Student: The target is a PilT protein domain protein from Spirochaetota.

Target sequence: MIIVLDASGAVEAALDREKGKQILDLLKVADITISPDIFISEATNVFWKYRKFSQFNDEICLKGIEFCINLIDDFVDSNNLWRESYFEGIKNQSSTYDMFYLVTARRNGAMLVTMDKKLNSIAKQYGIPIIEN

Starting binder: NEEIKELLKRVLKGLIEKIEEIAEEDKNDIVDKMLEIAEELLEEIEKGDVDIEEIAKKVKKLKIAFRAYNFESFNRVKSQ

This is the structural model for those sequences.
């Protein structure tokens, strides 16, 4: 089984939120966990916001980013994804950032793990396996 | 069979790179052991003539151990 994990799913696990344990358990049974490399910038930005708007210090944020990145076994080059992701974003009236994950999952026959409700709905419409509530 | 070997190599190469980065900052026996295991598993796959199912089980075990190490490391920082 191949999993595509987005930044929201990784942060859910990192901060031990409601779905965090379920996500980590899924990663244990996966043969490989992949993500488009835009994951790195998105995860970095999430913790940059925590540094600015919460009580997290640099040490916590850097370790949090590292934890998220280390959940991904291999990154897919976004340079190979951008054209299809653009058109899917137009078609689905959705962020192209989200479509990088969708396209990665579709191309690899992967399960998409995300906390984004709209992205889950789109993935379901395409028959891409998702995490169940 | 050859697809599974490529997958396991991708995972192990990624693990080795990540563990080496941690070893530069966190010198301890657990990190050193994980690195040794990852390098041995990669070497076994590259030599050929391997039990792929057994190697895959060992790679999964190593990934779980690495993830647990990272989670504990992160939690220690959060609790300071």
């Amino acid at each position: 089984m191949i999993i595509v994990l987005d930044a929201s799913g990784a942060v859910e696990a990192a901060l031990d939120r409601e779905k965090g344990k379920q996500i980590l358990d899924l990663l244990k049974v996966a043969d490989i966990t992949i993500s488009p490399d835009i994951f790195i910038s998105e995860a970095t930005n999430v913790f940059w916001k925590y540094r600015k708007f919460s009580q997290f210090n640099d040490e916590i944020c850097l370790k949090g980013i590292e934890f998220c990145i280390n959940l991904i076994d291999d990154f897919v080059d976004s340079n190979n994804l951008w054209r299809e992701s653009y058109f899917e974003g137009i078609k689905n009236q959705s962020s192209t950032y989200d479509m990088f994950y969708l396209v990665t999952a579709r191309r690899n026959g992967a399960m998409l793990v995300t906390m984004d409700k709209k992205l889950n709905s789109i993935a379901k419409q395409y028959g891409i396996p998702i995490i169940e509530n | 069979n050859e697809e599974i070997k490529e997958l396991l190599k991708r995972v192990l190469k990624g693990l080795i790179e990540k563990i080496e980065e941690i070893a530069e900052e966190d010198k301890n026996d657990i990190v050193d052991k994980m690195l040794e295991i990852a390098e041995e598993l990669l070497e076994e796959i590259e030599k050929g003539d391997v039990d792929i199912e057994e190697i895959a089980k060992k790679v999964k075990k190593l990934k779980i151990a690495f993830r647990a190490y990272n989670f504990e490391s992160f939690n220690r920082v959060k609790s300071q």

Tutor: All structures and binding outcomes here are model outputs, not measurements.

Student: How is binding affected by R10W?

Tutor: Negatively, the predictions say. The binder's Arg10, in helix 1, rests against the target's Ile32 and Asp74 and forms a salt bridge with the latter. Tryptophan touches both and hydrogen-bonds to Asp74, but the missing positive charge probably costs it.

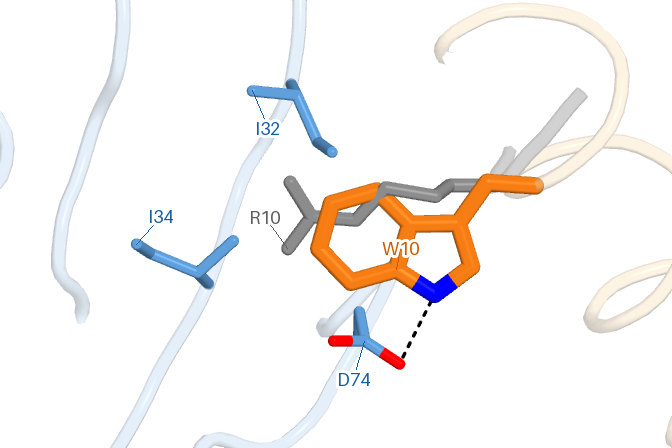
R10W beside the target's Ile32, Ile34 and Asp74, with the old side chain gray, the new one orange and target residues blue. These views use one predicted model apiece and draw its polar contacts as dashes; the text goes by what most predictions agree on, which may be fewer bonds.

Student: Would K18N be a stronger or weaker candidate for binding?

Tutor: Neither; it is predicted to be equivalent. Like lysine, asparagine at this helix 1 position touches the target's Asn70 and hydrogen-bonds to its Ile72 backbone, so the charge seems dispensable.

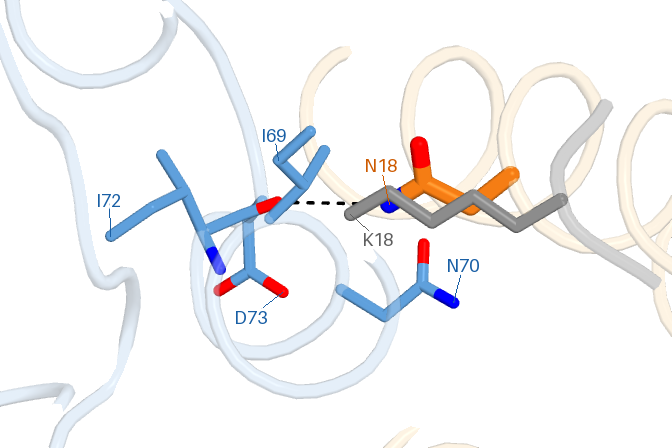
K18N with the target's Ile69, Asn70, Ile72 and Asp73.

Student: Does F74D help or hurt?

Tutor: It hurts predicted binding badly. The binder's Phe74, in helix 3, nestles among the target's Ala14, Leu15, Ile60, Lys63 and Gly64. With aspartate, the model cannot place the binder reliably. A small charged group presumably cannot replace a ring in that largely nonpolar pocket.

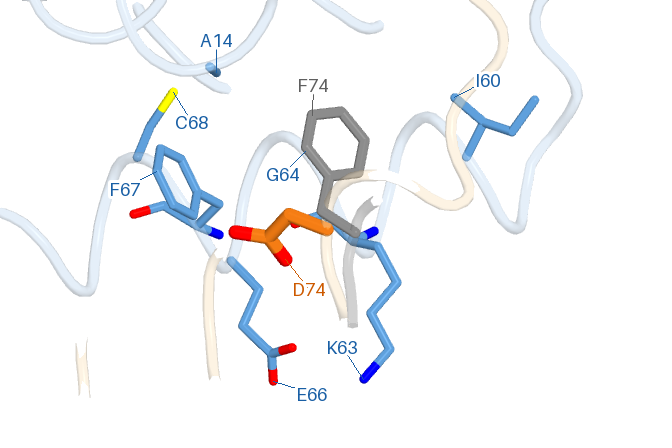
F74D laid onto the parent's pose, near the target's Ala14, Ile60, Lys63, Gly64 and Phe67.

Student: What verdict would you give L62A?

Tutor: Neutral; computed binding is flat. Neither leucine nor alanine at this helix 3 position keeps a steady contact with the target.

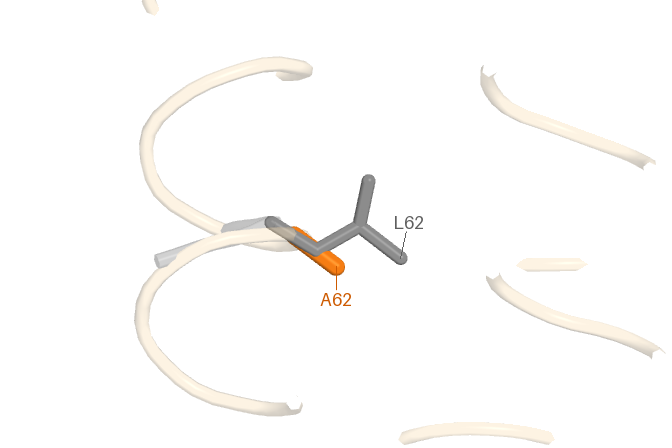
L62A, with no target residue close enough to draw.

Student: With I22L/F71L, is binding tightened or loosened?

Tutor: Tightened, in the model, so this design becomes the parent sequence. The binder's Ile22 grazes the target's Glu66 and Asn70, whereas Leu22 makes no lasting contact. In helix 3, Leu71 leans on the target's Phe67 as phenylalanine did, keeping that contact hydrophobic. The contacts don't explain the gain, and neither change can take the credit alone.

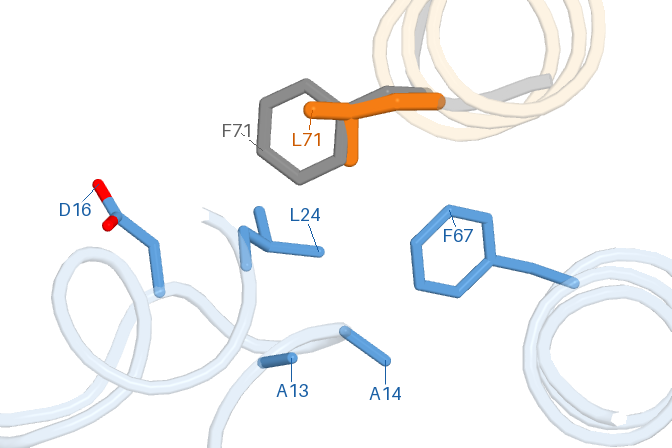
F71L with the target's Ala13, Ala14, Asp16, Leu24 and Phe67.

Student: Does the binder bind better with E25R/V77N?

Tutor: No, it is predicted to bind far worse. At binder position 25, arginine trades glutamate's salt bridge with the target's Lys63 for one with its Glu66, removing a clash of like charges. The binder's Val77 lies against the target's Glu59, Ile60 and Lys63, but asparagine retains only Lys63. Lost nonpolar packing is a plausible cause, though either change could be responsible.

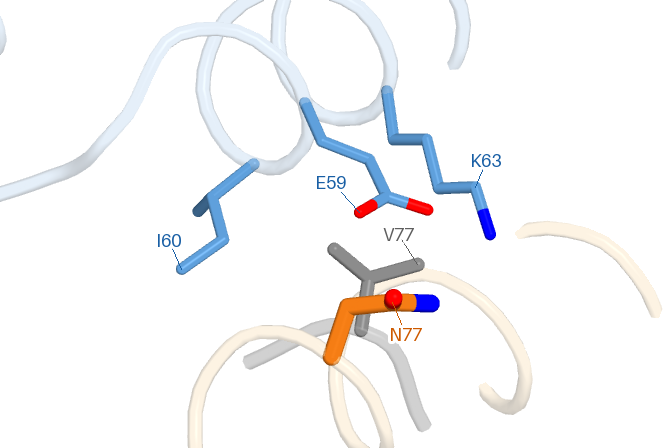
V77N with the target's Glu59, Ile60 and Lys63.

Student: What does R67K do to binding?

Tutor: It improves it, by prediction, and joins the parent sequence. The binder's Arg67, in helix 3, hydrogen-bonds to the target's backbone at Leu27 and Leu71, touches Leu71 and forms a salt bridge with Asp73. Lysine keeps all but the Leu27 bond. Meanwhile the binder's Asn70 and Phe74 gain packing against the target's Asn70 and Phe67, respectively, so the slimmer side chain may let the helix seat better.

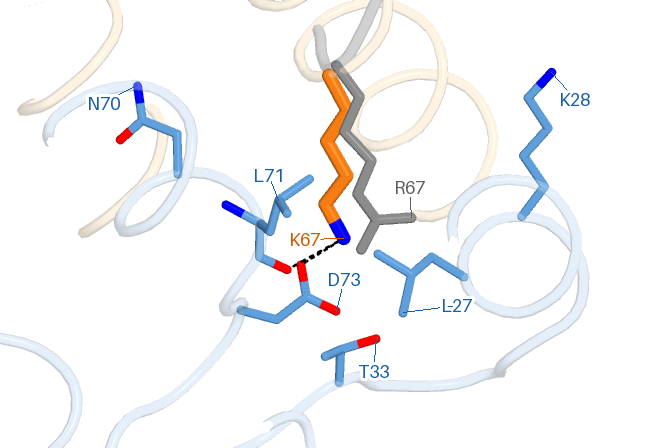
R67K with the target's Leu27, Lys28, Leu71 and Asp73.

Student: Is N70S a stronger or weaker candidate?

Tutor: Stronger, the model suggests, and it is carried forward. The binder's Asn70 presses on the target's Phe67 and Asn70 and hydrogen-bonds to the latter. Serine keeps just the hydrogen bond, while the binder's Lys18 gains one to the target's Ile69 backbone. A smaller polar residue may allow a closer fit.

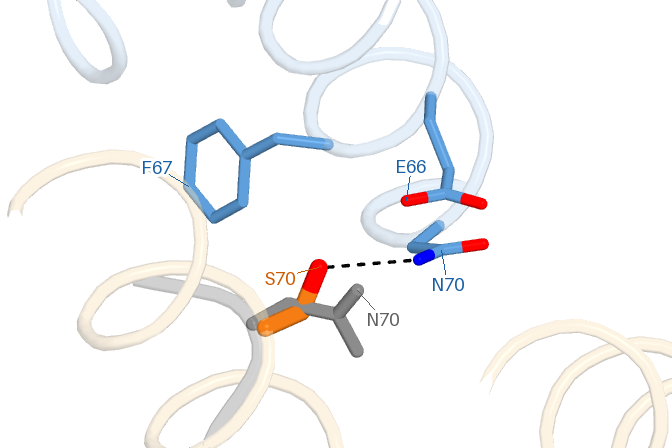
N70S with the target's Glu66, Phe67 and Asn70.

Student: Does E21R help or hurt?

Tutor: Neither, as modelled. The binder's Glu21 sits near the target's similarly charged Glu66. Arginine removes that pairing but only brushes Glu66, forming no salt bridge, which may be why nothing is gained.

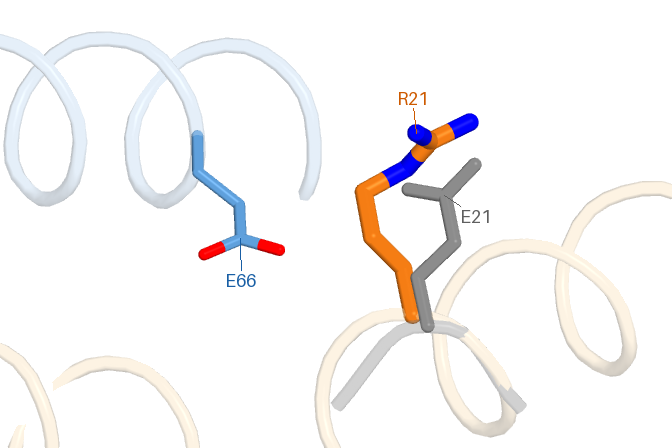
E21R with the target's Glu66.

Student: What's your verdict on K18G?

Tutor: Neutral; expected binding holds level. The binder's Lys18 now hydrogen-bonds to the target's backbone at Ile69 and Ile72 and touches Ile69 and Asn70. Glycine scarcely reaches Asn70, so those contacts apparently contribute little overall.

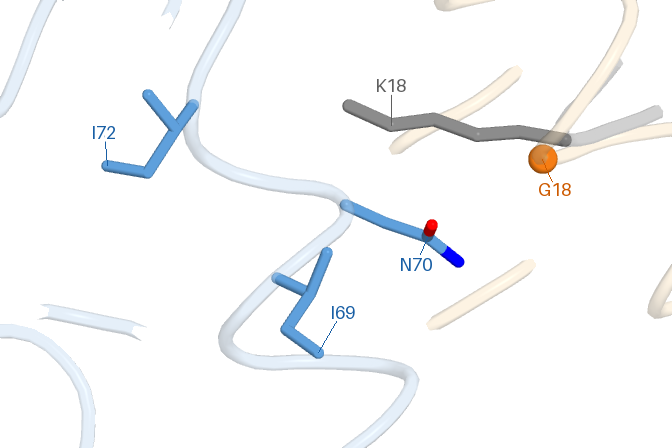
K18G with the target's Ile69, Asn70 and Ile72.

Student: Does R10M/L22I tighten or loosen binding?

Tutor: It loosens it, going by the predictions. Methionine still touches the target's Asp74 but cannot form arginine's salt bridge. Binder position 22 returns to isoleucine and stays marginal, skimming the target's Glu66 and Asn70 instead of Lys63 and Glu66. The lost bridge echoes R10W, but this design also undoes half of an earlier favorable pair, so the cause is uncertain.

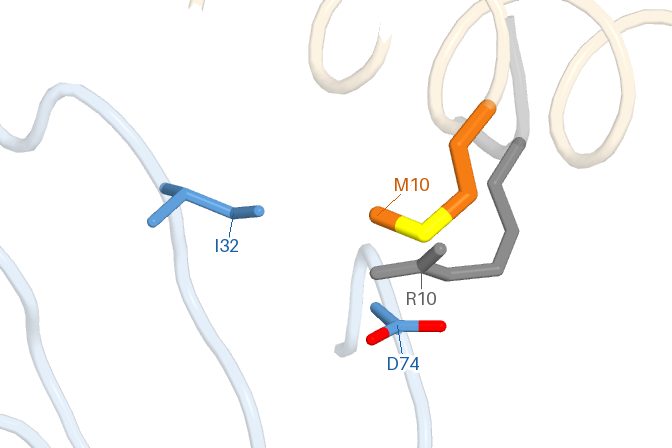
R10M with the target's Ile32 and Asp74.

Student: Is binding better with S73V?

Tutor: No, it is computed to be about the same. The binder's Ser73 hydrogen-bonds to the target's Lys63, while valine rests against it. Lysine has both a charged tip and a nonpolar stem, which may let it accept either partner.

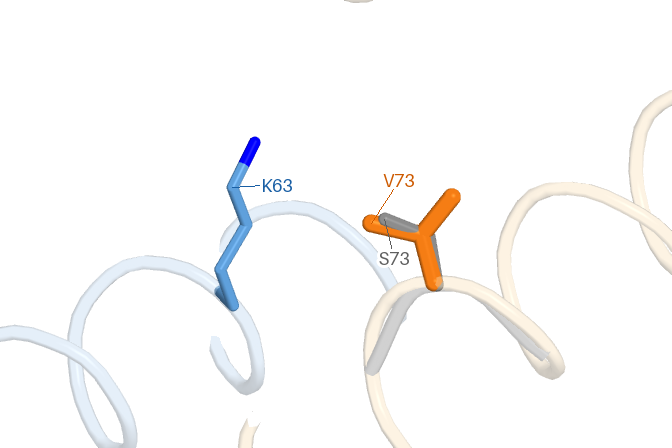
S73V with the target's Lys63.

Student: How is binding affected by I64D?

Tutor: It isn't, really, in the model. The binder's Ile64 lies against the target's Lys28, whereas aspartate has only glancing contact with Leu27 and Lys28. The binder's Lys60 loses its salt bridge to the target's Asp31 and shifts its backbone hydrogen bonding from Val29 to Lys28 and Ala30. This part of the interface seems adaptable.

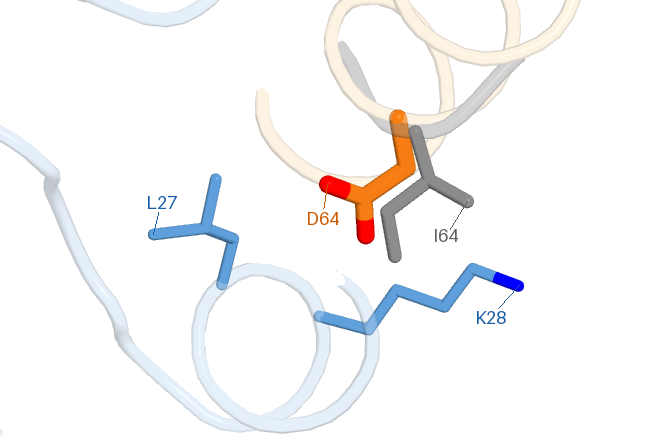
I64D with the target's Leu27 and Lys28.

Student: Would K18L make a stronger or weaker candidate?

Tutor: Much weaker, by prediction. Leucine loses lysine's hydrogen bonds to the target's backbone and hardly meets its Asn70. Glycine loses those bonds harmlessly, though, so the contacts don't explain the drop. Perhaps a bulky nonpolar group sits poorly beside polar backbone atoms, where lysine and asparagine can bond and glycine leaves room.

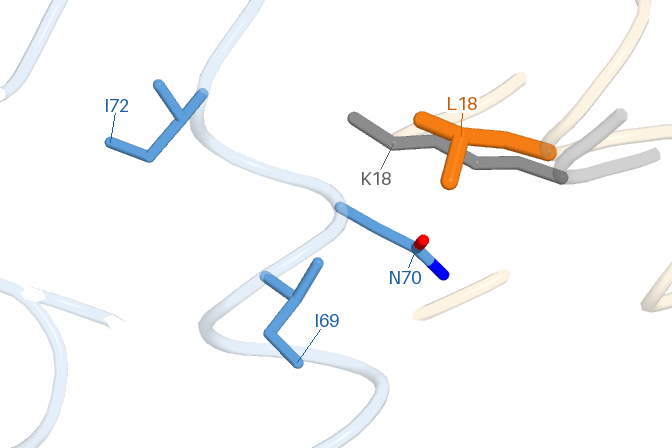
K18L with the target's Ile69, Asn70 and Ile72.

Student: Does K9I/E25D help or hurt?

Tutor: Neither, the predictions indicate. Binder position 9 has no stable target contact with either residue. Asp25, though shorter than glutamate, preserves both the salt bridge to the target's Lys63 and the like-charge proximity to its Glu66.

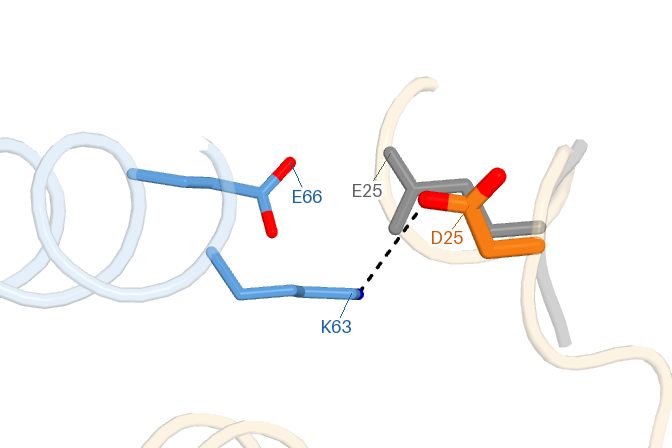
E25D with the target's Lys63 and Glu66.

Student: What verdict does N75I get?

Tutor: Neutral; modelled binding is flat. Neither residue at this helix 3 position steadily engages the target. The binder's Phe74 loses touch with the target's Phe67, and its Lys78 loses a hydrogen bond to the target's Ala14 backbone, at no evident cost.

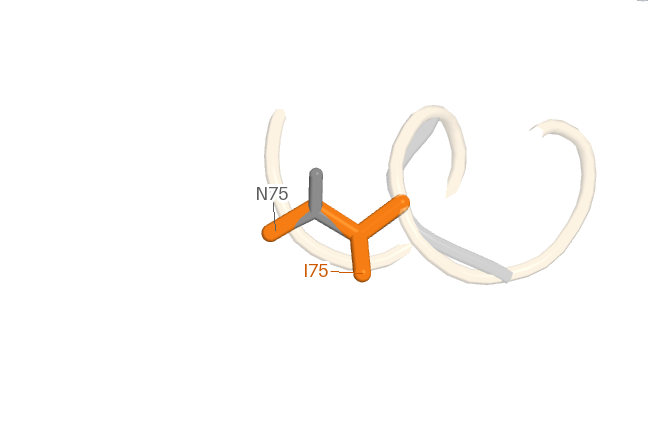
N75I, with no target residue near enough to draw.

Student: With S79N, is binding tightened or loosened?

Tutor: Seemingly neither, as computed. This swaps one polar residue for another near the binder's C-terminus, and neither holds a contact with the target.

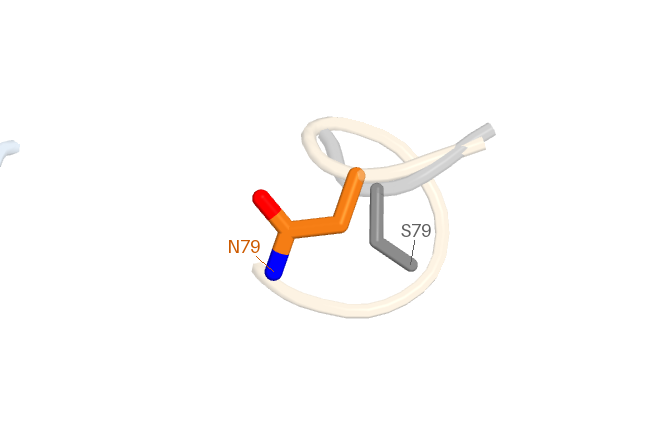
S79N, with no target residue within drawing range.

Student: Does the binder bind better with S70H?

Tutor: No, predicted binding is far worse. Histidine keeps serine's hydrogen bond to the target's Asn70 and adds packing against Glu66, Phe67 and Asn70. But the binder's Lys18 loses its packing on the target's Asn70 and its bond to the Ile69 backbone. Serine beats both asparagine and histidine, suggesting that space is tight and extra bulk disturbs the fit.

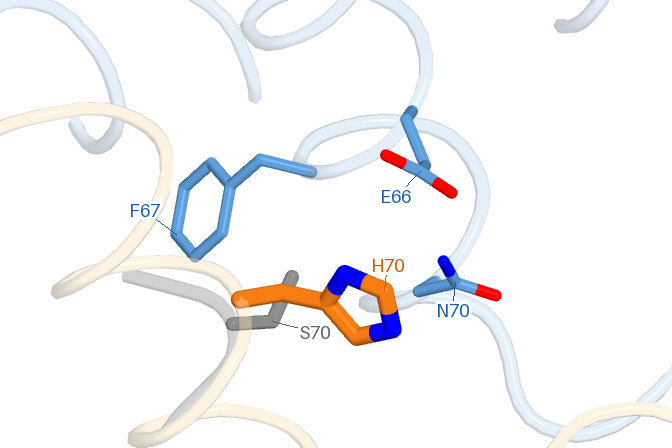
S70H with the target's Glu66, Phe67 and Asn70.

Student: Which design comes out best overall?

Tutor: The one carrying I22L/R67K/N70S/F71L. It is predicted to bind far better than the starting binder, with a confidently modelled interface.

Its sequence is: NEEIKELLKRVLKGLIEKIEELAEEDKNDIVDKMLEIAEELLEEIEKGDVDIEEIAKKVKKLKIAFKAYSLESFNRVKSQ

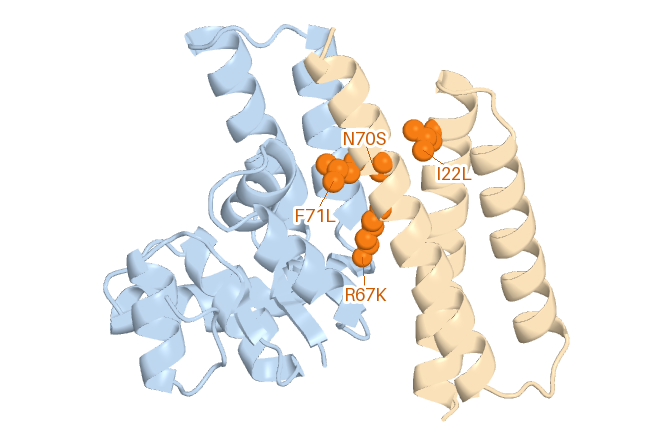
The whole final complex, with the target pale blue, the binder pale orange and side chains that differ from the start as orange spheres.

Student: What does this target want from a binder?

Tutor: The predictions favor a hydrophobic anchor on helix 3: the binder's Phe74 in the pocket around the target's Ala14, Leu15, Ile60 and Gly64. Nonpolar Val77 and Leu71 flank it, though neither is changed on its own. They also favor positive charges facing the target's acidic residues, with Lys67 at Asp73 and Arg10 at Asp74, and a small polar serine at binder position 70.

Binder positions 21, 62, 64, 73, 75 and 79 tolerate the substitutions tried, as do 9 and 25 with K9I/E25D. The predictions argue against aspartate at 74, a bulky residue at 70, leucine at 18, the E25R/V77N pair and, probably, giving up the positive charge at 10.